The starting design was an antibody Fv set against the strands of an adhesin from Burkholderiaceae, with the heavy chain over a largely acidic patch and the light chain along a lysine-rich stretch. All structures and binding effects described here were computed, and none was measured.

Target sequence: MKSLLTIALFLLPMVARAEVTSETFCFSSGSEHPINFEMRTYYDSTIKFSSAFVKYQNAKRPIPLVLDNSTSETPSEDASDQETTTWIEVFNGQATGEYEMITQGTQVSSMVYTSKKKNKKTGFVLNTSAMAEGDCKW

Starting design: VH: EVQLQQSGPELEKPGASVKISCKASGYTFTKYTMNWVKQSNGKSLEWIGNIRASNSETSYNQKFKGRATLTVDKSSSTAYMQLKSLTSEDSAVYYCARSTISIDYFYYWGQGTTLTVSS VL: DIQMTQSPASLSASVGETVTITCRASKNIEWFLAWYQQKQGKSPQLLVYNAKILYEGVPSRFSGSGSGTQFSLKINSLQPEDFGSYYCQHYEEDPITFGGGTKLEIK

The two are predicted to dock like this:
Amino acid sequence: MKSLLTIALFLLPMVARAEVTSETFCFSSGSEHPINFEMRTYYDSTIKFSSAFVKYQNAKRPIPLVLDNSTSETPSEDASDQETTTWIEVFNGQATGEYEMITQGTQVSSMVYTSKKKNKKTGFVLNTSAMAEGDCKW
Amino acid sequence: EVQLQQSGPELEKPGASVKISCKASGYTFTKYTMNWVKQSNGKSLEWIGNIRASNSETSYNQKFKGRATLTVDKSSSTAYMQLKSLTSEDSAVYYCARSTISIDYFYYWGQGTTLTVSS
Amino acid sequence: DIQMTQSPASLSASVGETVTITCRASKNIEWFLAWYQQKQGKSPQLLVYNAKILYEGVPSRFSGSGSGTQFSLKINSLQPEDFGSYYCQHYEEDPITFGGGTKLEIK
């Protein structure tokens, strides 16, 4: 909001590189009554810093995520890189679970939430039909 | 190239302890979880537990809790499984297997370590 | 604990036949199920994860199916190298557990 008072900086987009990129993912569980959430990630390439949140369909507030781990492996000679990213869920000041997303090339192959209290896993799949103009429409 | 190299065969007496090692190479050791699996009579597979290499956080199958102890040495990229108060029922092949932090299916396995417990 | 009931315990089939191995979970495990092949004297080898996804390099004659509590591994057009033992494994919660195994003999 205060950055709008620096409209001169905003009006110079042709000299600025995007320093912060974002991605939006719409995820649904595979149950009869799917659980739906939006995950949005942000990456600042200048300081190499990642942040994210999840927002469940009927929640009023997003839940912040803290990056825990990111790894990249190539499972076979000519396969696309497999990237595994783990995010810690922070709710009411406590670590309450973890989200693990696995991508192969540009495809999301896995999204799993693990609850800290029960170590119970809930699986999610990308819901591309929910994506509308950079947001999740359920 | 991910490899999990286990220590060699062990022969022990009832009541003794054993410590089996699993040396990891070809990946960043602290970014994964190491699991231990017992195979009895060449058939029955049982999960013993796992350890998160970054912080030594463990989870145990209740059947083995109190007798099995899982540890890691980050500097040598090595996981250890110690089993104490051995009985003949502990005679088995023991495997280490790598998983991600949250998902426990196993593509990479050690070669197995045979433990024989006899008088 | 979640029990994995695998059947049959042993199976004989001829080259070229199609065989199916089943696993039942005592409770809903969604799709958190893997299948392994184990040759005598070797470590288990991953075939299928997340119930249906073939691991890279696994022949397409293998296929996994099911969700919830009922799962199957199907081997089409059985080959001589397919004999050995097969195991299912769930990973929906701790402790993870394995099925009792199926010994597949080619005859």

Numbering is sequential along each chain. H: and L: mark the binder's heavy and light chains, and residues without a prefix belong to the target.

In CDR-H1, H:K31 and H:Y32 lay against the strand running from N69 to E73. H:R52 formed a salt bridge with E98, and CDR-H3 added two more, H:R98 with E73 and H:D104 with K121. Between them, H:T100 and H:S102 hydrogen-bonded to E100, and H:I103 rested on V112. The light chain followed N119 to G123, with L:F32 as a broad packing surface and L:E92 pairing with both the charge of K120 and the backbone of K121.

With L:W31->I, the predicted interface was about as good as that of the starting design, which remained the baseline. The CDR-L1 tryptophan had lain on G123, whereas isoleucine found no stable partner. H:I103 also came off V112 and L:F32 off G123, while H:E57 gained a salt bridge with K116. Either the ring contributed little or the new ion pair made up for it.

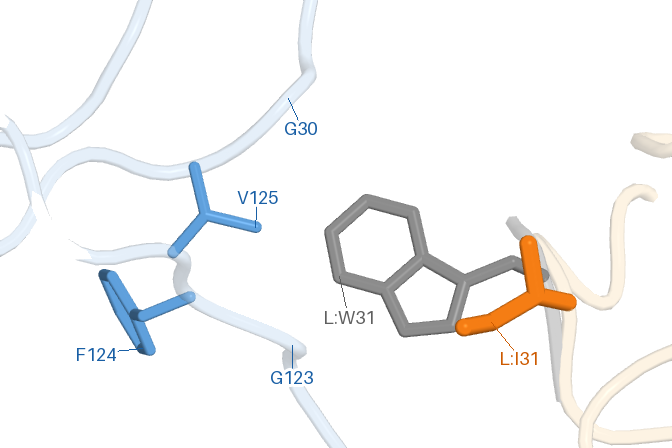
L:W31->I near G123, F124 and V125, with the old side chain in gray, the new one in orange and target residues in blue. Here and below, any dashes link polar atoms that lie close in one sampled model; a bond that most other predictions lack is treated as absent in the text.

The H:K31->N/H:R52->K/H:I103->W/L:W31->L variant was predicted to lose a great deal of affinity. It could not be placed reliably on the target, so its new contacts are unknown. The old residues had touched N69 to T71, E98, V112 and G123. Tryptophan may have been too bulky beside V112, but the four substitutions could not be separated.

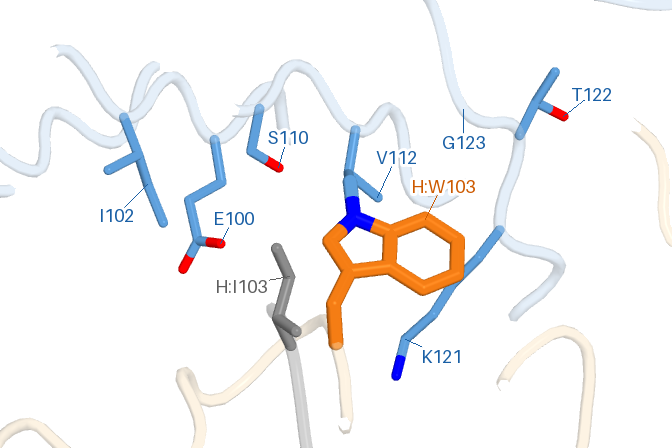
H:I103->W with E100, I102, V112 and K121 around it.

In the model, H:K31->N/H:R52->W/H:S102->R/L:Y91->V left the binder far worse at binding, again without a trustworthy pose. L:Y91 had only grazed K121, but H:K31 had held the N69 strand and H:R52 had paired with E98, which tryptophan cannot do. Arginine might seem a natural partner for E100, yet it is very long for a site where serine had bonded through its backbone.

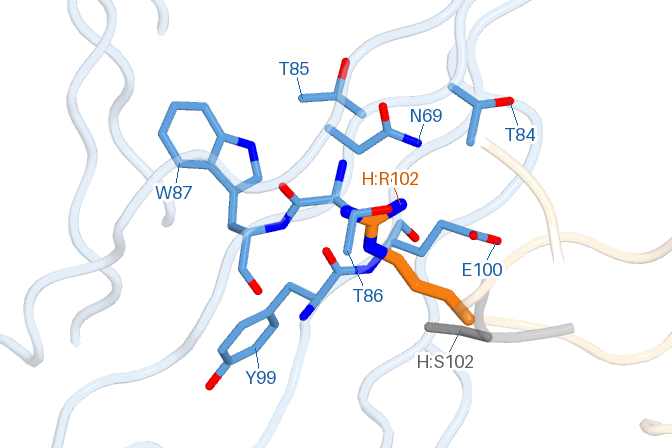
H:S102->R near T86, Y99 and E100, overlaid on the earlier design's pose.

For predicted binding, H:K31->R/H:S102->D/L:E92->D/L:D94->N was very harmful. No dependable arrangement emerged, although most of these substitutions look conservative. Aspartate at H:102 would bring a negative charge up to E100, a plausible source of repulsion. The others altered the residues that had met N69 to T71, K120 and N119.

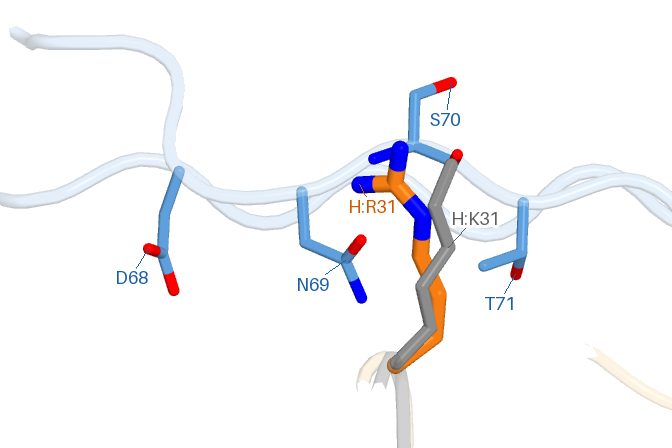
H:K31->R beside D68 to T71, overlaid on the earlier design's pose.

The computed interface for H:R98->I/H:S102->N/L:E30->S/L:E93->S was much poorer than the baseline's, and its geometry was uncertain. Isoleucine could not replace the salt bridge from H:R98 to E73. The design also changed the serine on E100 and removed two light-chain acids, L:E30, which had bonded to the G123 backbone, and L:E93, at the fringe of N119 and K120.

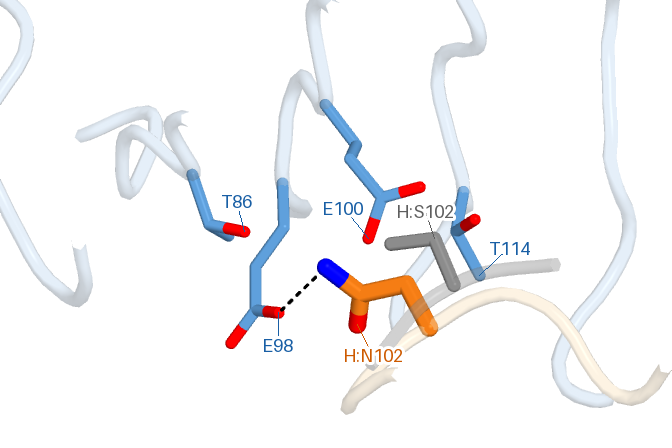
H:S102->N among T86, E98, E100 and T114.

The H:T100->Y/H:S102->A/H:I103->K/L:F32->N design was expected to bind far more weakly, and the model settled on no clear pose. Both residues that had hydrogen-bonded to E100 were replaced, and both hydrophobic side chains on V112 became polar. That probably disturbed hydrogen bonding and packing at the centre of the site together.

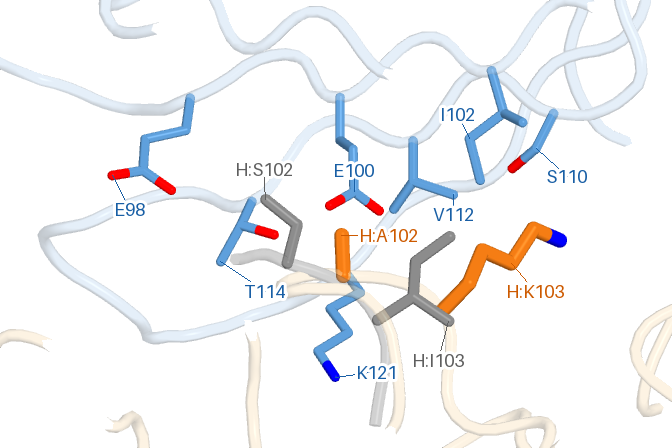
H:S102->A/H:I103->K facing E98, E100, V112 and K121.

L:W31->K appeared to leave modelled binding no better or worse, so the baseline stood. Like isoleucine, lysine gave up the contact with G123, and the same changes followed at H:I103, L:F32 and H:E57. Such different side chains behaving alike suggested that this position was permissive.

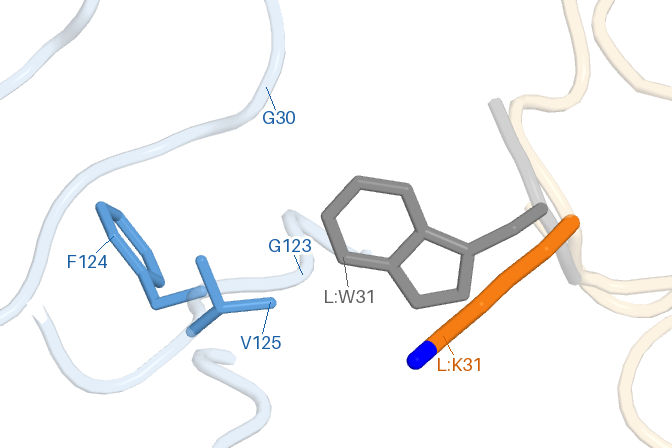
L:W31->K near G123, F124 and V125.

H:S102->T was beneficial for predicted binding and became the baseline. Serine had packed against E100 and bonded to it through the backbone. Threonine hydrogen-bonded to E100 with its side chain, packed on E98 and T114, and made a backbone hydrogen bond to K121. As this substitution came alone, the gain was its own. The extra methyl group probably filled a small gap while the hydroxyl served the carboxylate.

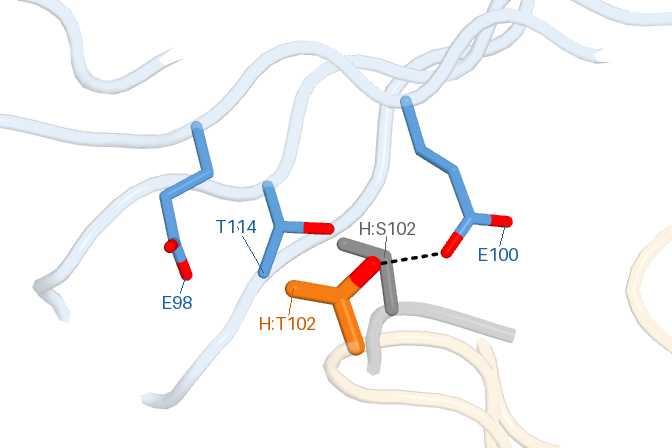
H:S102->T with E98, E100 and T114.

The predicted interface for H:I103->V/L:W31->I/L:F32->L/L:E92->K was better than the baseline's, and all four substitutions were carried forward. Valine kept V112 and traded packing on K121 for E100. L:I31 now touched G123, while L:L32 released that glycine but held V112, K121 and T122. The charge reversal at L:92 cost the salt bridge with K120, yet lysine packed on K120, retained the backbone pairing with K121 and added a side-chain bond to that backbone.

Elsewhere H:Y32 bonded to T71, H:I101 reached T86 and the framework residue L:Y49 bonded to S109, while contacts from H:R52 to D68, L:E93 to K120 and L:D94 to K118 lapsed. Smaller hydrophobic side chains may have let the Fv seat differently, though no single substitution could be credited.

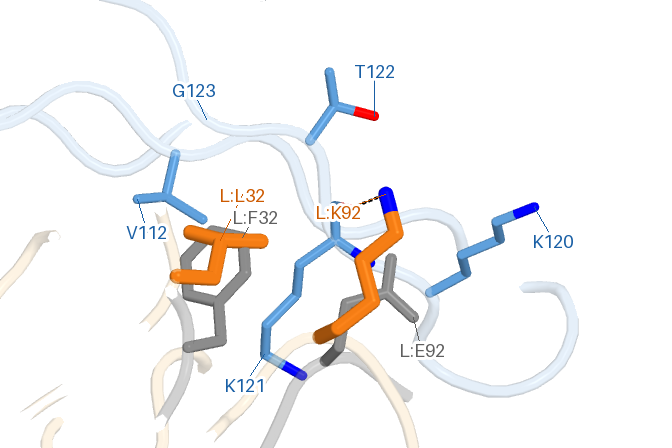
L:F32->L/L:E92->K against V112 and K120 to G123.

The H:Y32->H/H:I101->L/H:Y107->Q/L:I96->V variant was predicted to gain affinity and took over as the baseline. Histidine still packed on T71 but lost the tyrosine's hydrogen bonds to T71 and E73. Leucine covered N69 and T86 as isoleucine had, H:107 shifted from brushing P75 to brushing Q82, and L:96 stayed clear of the target. L:E93 gained packing and a salt bridge with K120, and H:K31 packed on N69, while L:L32 left T122 and L:K92 left K120. The new ion pair may have helped, but the contacts at the substituted positions did not explain the gain.

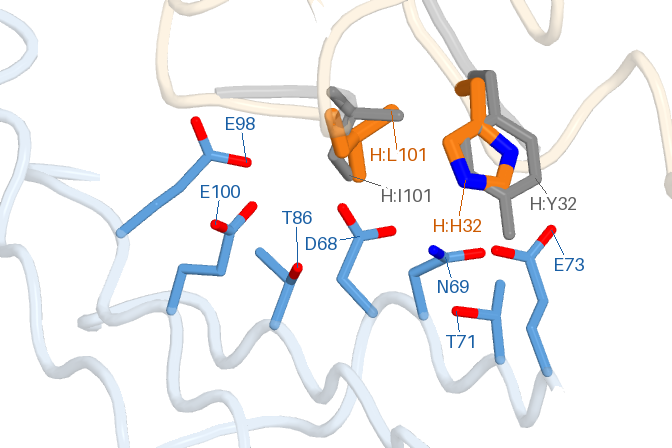
H:I101->L/H:Y32->H with N69, T71, E73 and T86.

In the model, H:R52->A/H:V103->D/L:L54->F/L:Y91->W made the Fv a much poorer binder. Here the contacts could still be read. Alanine abandoned the salt bridge with E98, and aspartate lost V112 and placed its charge close to E100. H:L101 also came off T86. L:W91 gained packing on V112 and K121, L:F54 grazed Q104, H:T100 reached T84 and H:T102 bonded to K121, but these were not enough. Removing a cation and adding an anion over the acidic patch was the likeliest cause.

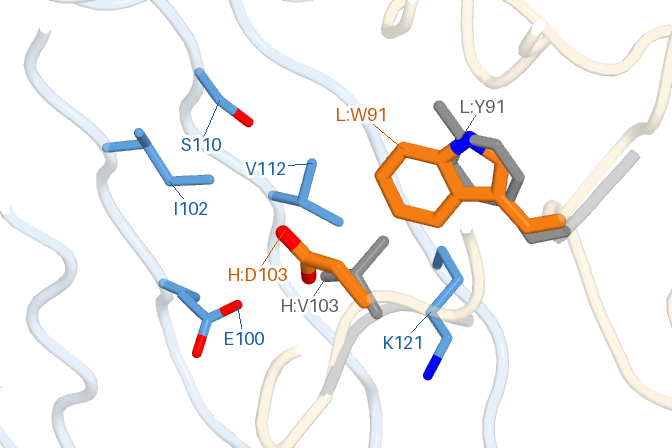
H:V103->D/L:Y91->W near E100, V112 and K121.

H:R98->L/H:L101->Y/L:L32->V/L:D94->N was strongly detrimental to computed binding and yielded no credible complex. The E73 salt bridge was again forfeited. Tyrosine may have crowded N69 and T86, valine may have fallen short of V112 and K121, and the aspartate bonded to N119 lost its charge. Any of these could have contributed.

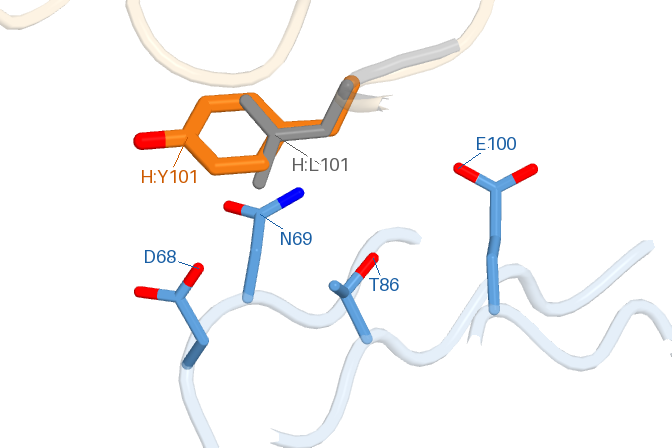
H:L101->Y beside D68, N69, T86 and E100.

The modelled interface for H:R98->N/H:V103->E/L:E30->T/L:Y49->Q fell far below the baseline's, with no reliable placement. This design also took a cation from the acidic patch, at E73, and put an anion beside E100. In the light chain it shortened the residue that had reached T122 and G123 and replaced the tyrosine bonded to S109.

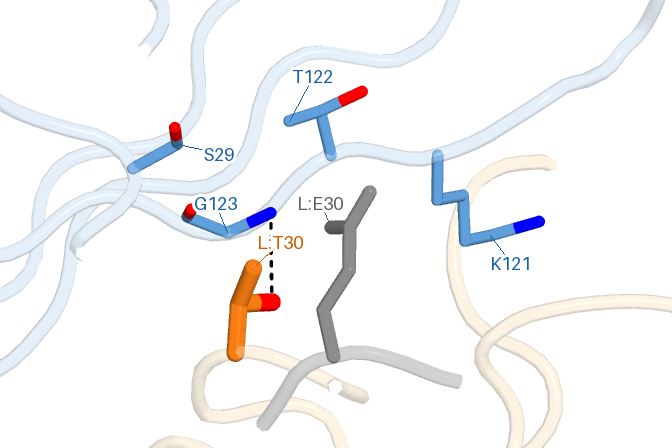
L:E30->T near K121, T122 and G123.

The H:Y27->R/H:K31->H/H:S59->H/L:E56->S variant was expected to keep roughly the baseline's affinity and was not carried forward. H:H31 still packed on N69 and bonded to T71, replacing the lysine's bonds to N69 and S70. L:S56 kept P75 and exchanged packing on A79 and Q104 for a bond to the S80 backbone. H:R27 lost a marginal contact with E73, and H:H59 just reached N119. Meanwhile H:T28 engaged T71 and E73, and H:L101 traded N69 for a backbone bond to E100. Gains and losses around the rim seemed to cancel.

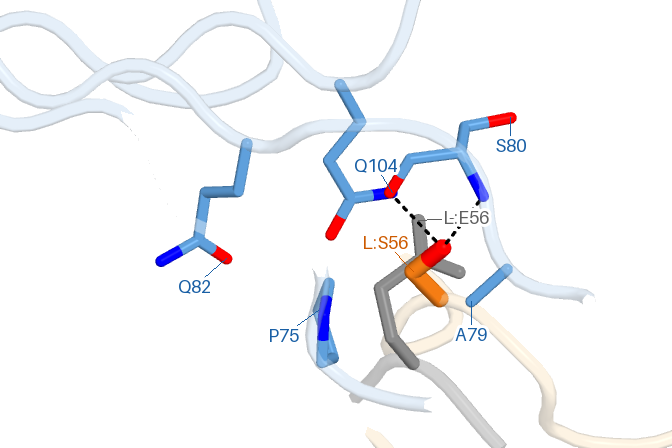
L:E56->S with P75, A79, S80 and Q104.

H:L101->S/L:Y49->N/L:I53->L/L:D94->S appeared to leave the binder far weaker in the model, and its position on the target was unresolved. Serine offers little of the surface that leucine had laid on N69 and T86. The shorter residues at L:49 and L:94 may also have failed to reach S109 and N119, whereas L:I53 had hardly touched the target.

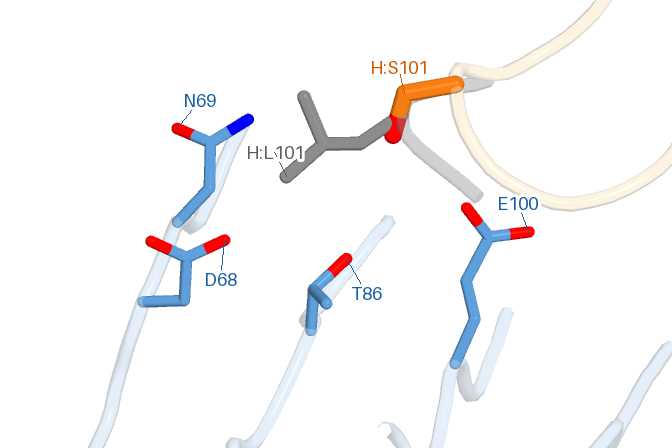
H:L101->S beside D68, N69, T86 and E100.

For predicted binding, H:K31->L/H:R98->N/H:T100->F/H:V103->N was severely damaging, and no convincing pose was found. The heavy chain gave up the side chains that had bonded to S70, E73 and E100, and the valine on V112 became polar. Hydrophobic groups in place of hydrogen-bond donors probably suited this polar surface badly.

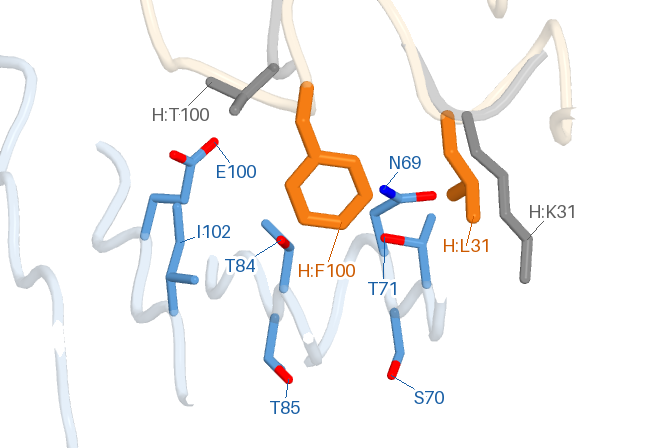
H:K31->L/H:T100->F near N69, T71, T84 and E100, overlaid on the earlier design's pose.

With H:E57->D, the computed interface was likely equal to that of the baseline, which was retained. Neither acid held a lasting contact from this CDR-H2 position. The salt bridge with K116 seen in the single L:W31 variants was absent from this baseline, so shortening the side chain had little to disturb.

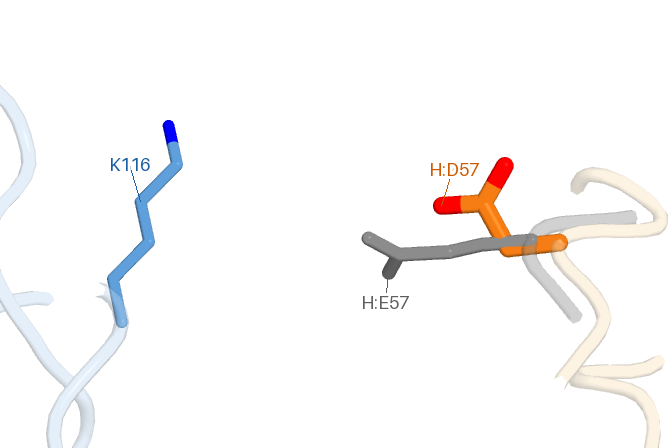
H:E57->D near K116.

The best design overall carried H:Y32->H/H:I101->L/H:S102->T/H:I103->V/H:Y107->Q and L:W31->I/L:F32->L/L:E92->K/L:I96->V. It was predicted to bind far better than the start, with a confidently modelled interface.

Final design: VH: EVQLQQSGPELEKPGASVKISCKASGYTFTKHTMNWVKQSNGKSLEWIGNIRASNSETSYNQKFKGRATLTVDKSSSTAYMQLKSLTSEDSAVYYCARSTLTVDYFQYWGQGTTLTVSS VL: DIQMTQSPASLSASVGETVTITCRASKNIEILLAWYQQKQGKSPQLLVYNAKILYEGVPSRFSGSGSGTQFSLKINSLQPEDFGSYYCQHYKEDPVTFGGGTKLEIK

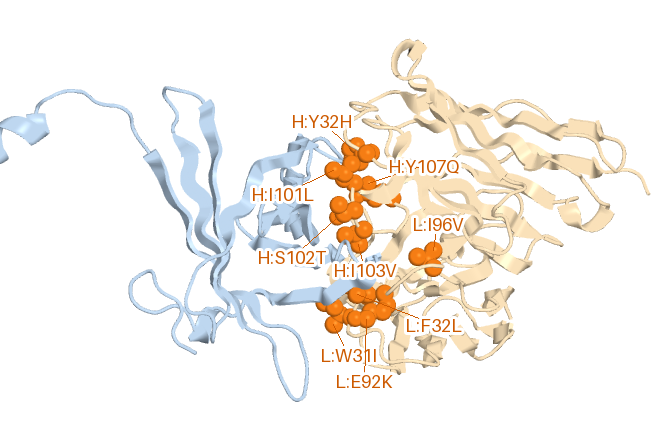
The whole final complex, with the target in pale blue, the binder in pale orange and side chains that differ from the start as orange spheres.

For this target, the predictions favored a compact CDR-H3 fitted around E100. That meant threonines at H:100 and H:102 for hydrogen bonding, with H:102 the only position where an improvement was isolated, and aliphatic residues at H:101 and H:103 to cover N69, T86 and V112. The favored designs kept H:R98 on E73, H:R52 on E98 and H:D104 on K121, with a polar H:31 along the N69 strand. In the light chain they used leucine at L:32 on V112 and K121, backbone pairing from L:92 to K121, acids at L:93 and L:94 for K120 and N119, and a hydrogen bond from L:Y49 to S109. L:31 and H:57 tolerated the single substitutions tried.

The predictions argued against acids beside E100, bulky or polar replacements for the small hydrophobic residue at H:103, aromatics at H:100, and loss of either arginine. Those substitutions all came in combination with others, so each warning remains an inference.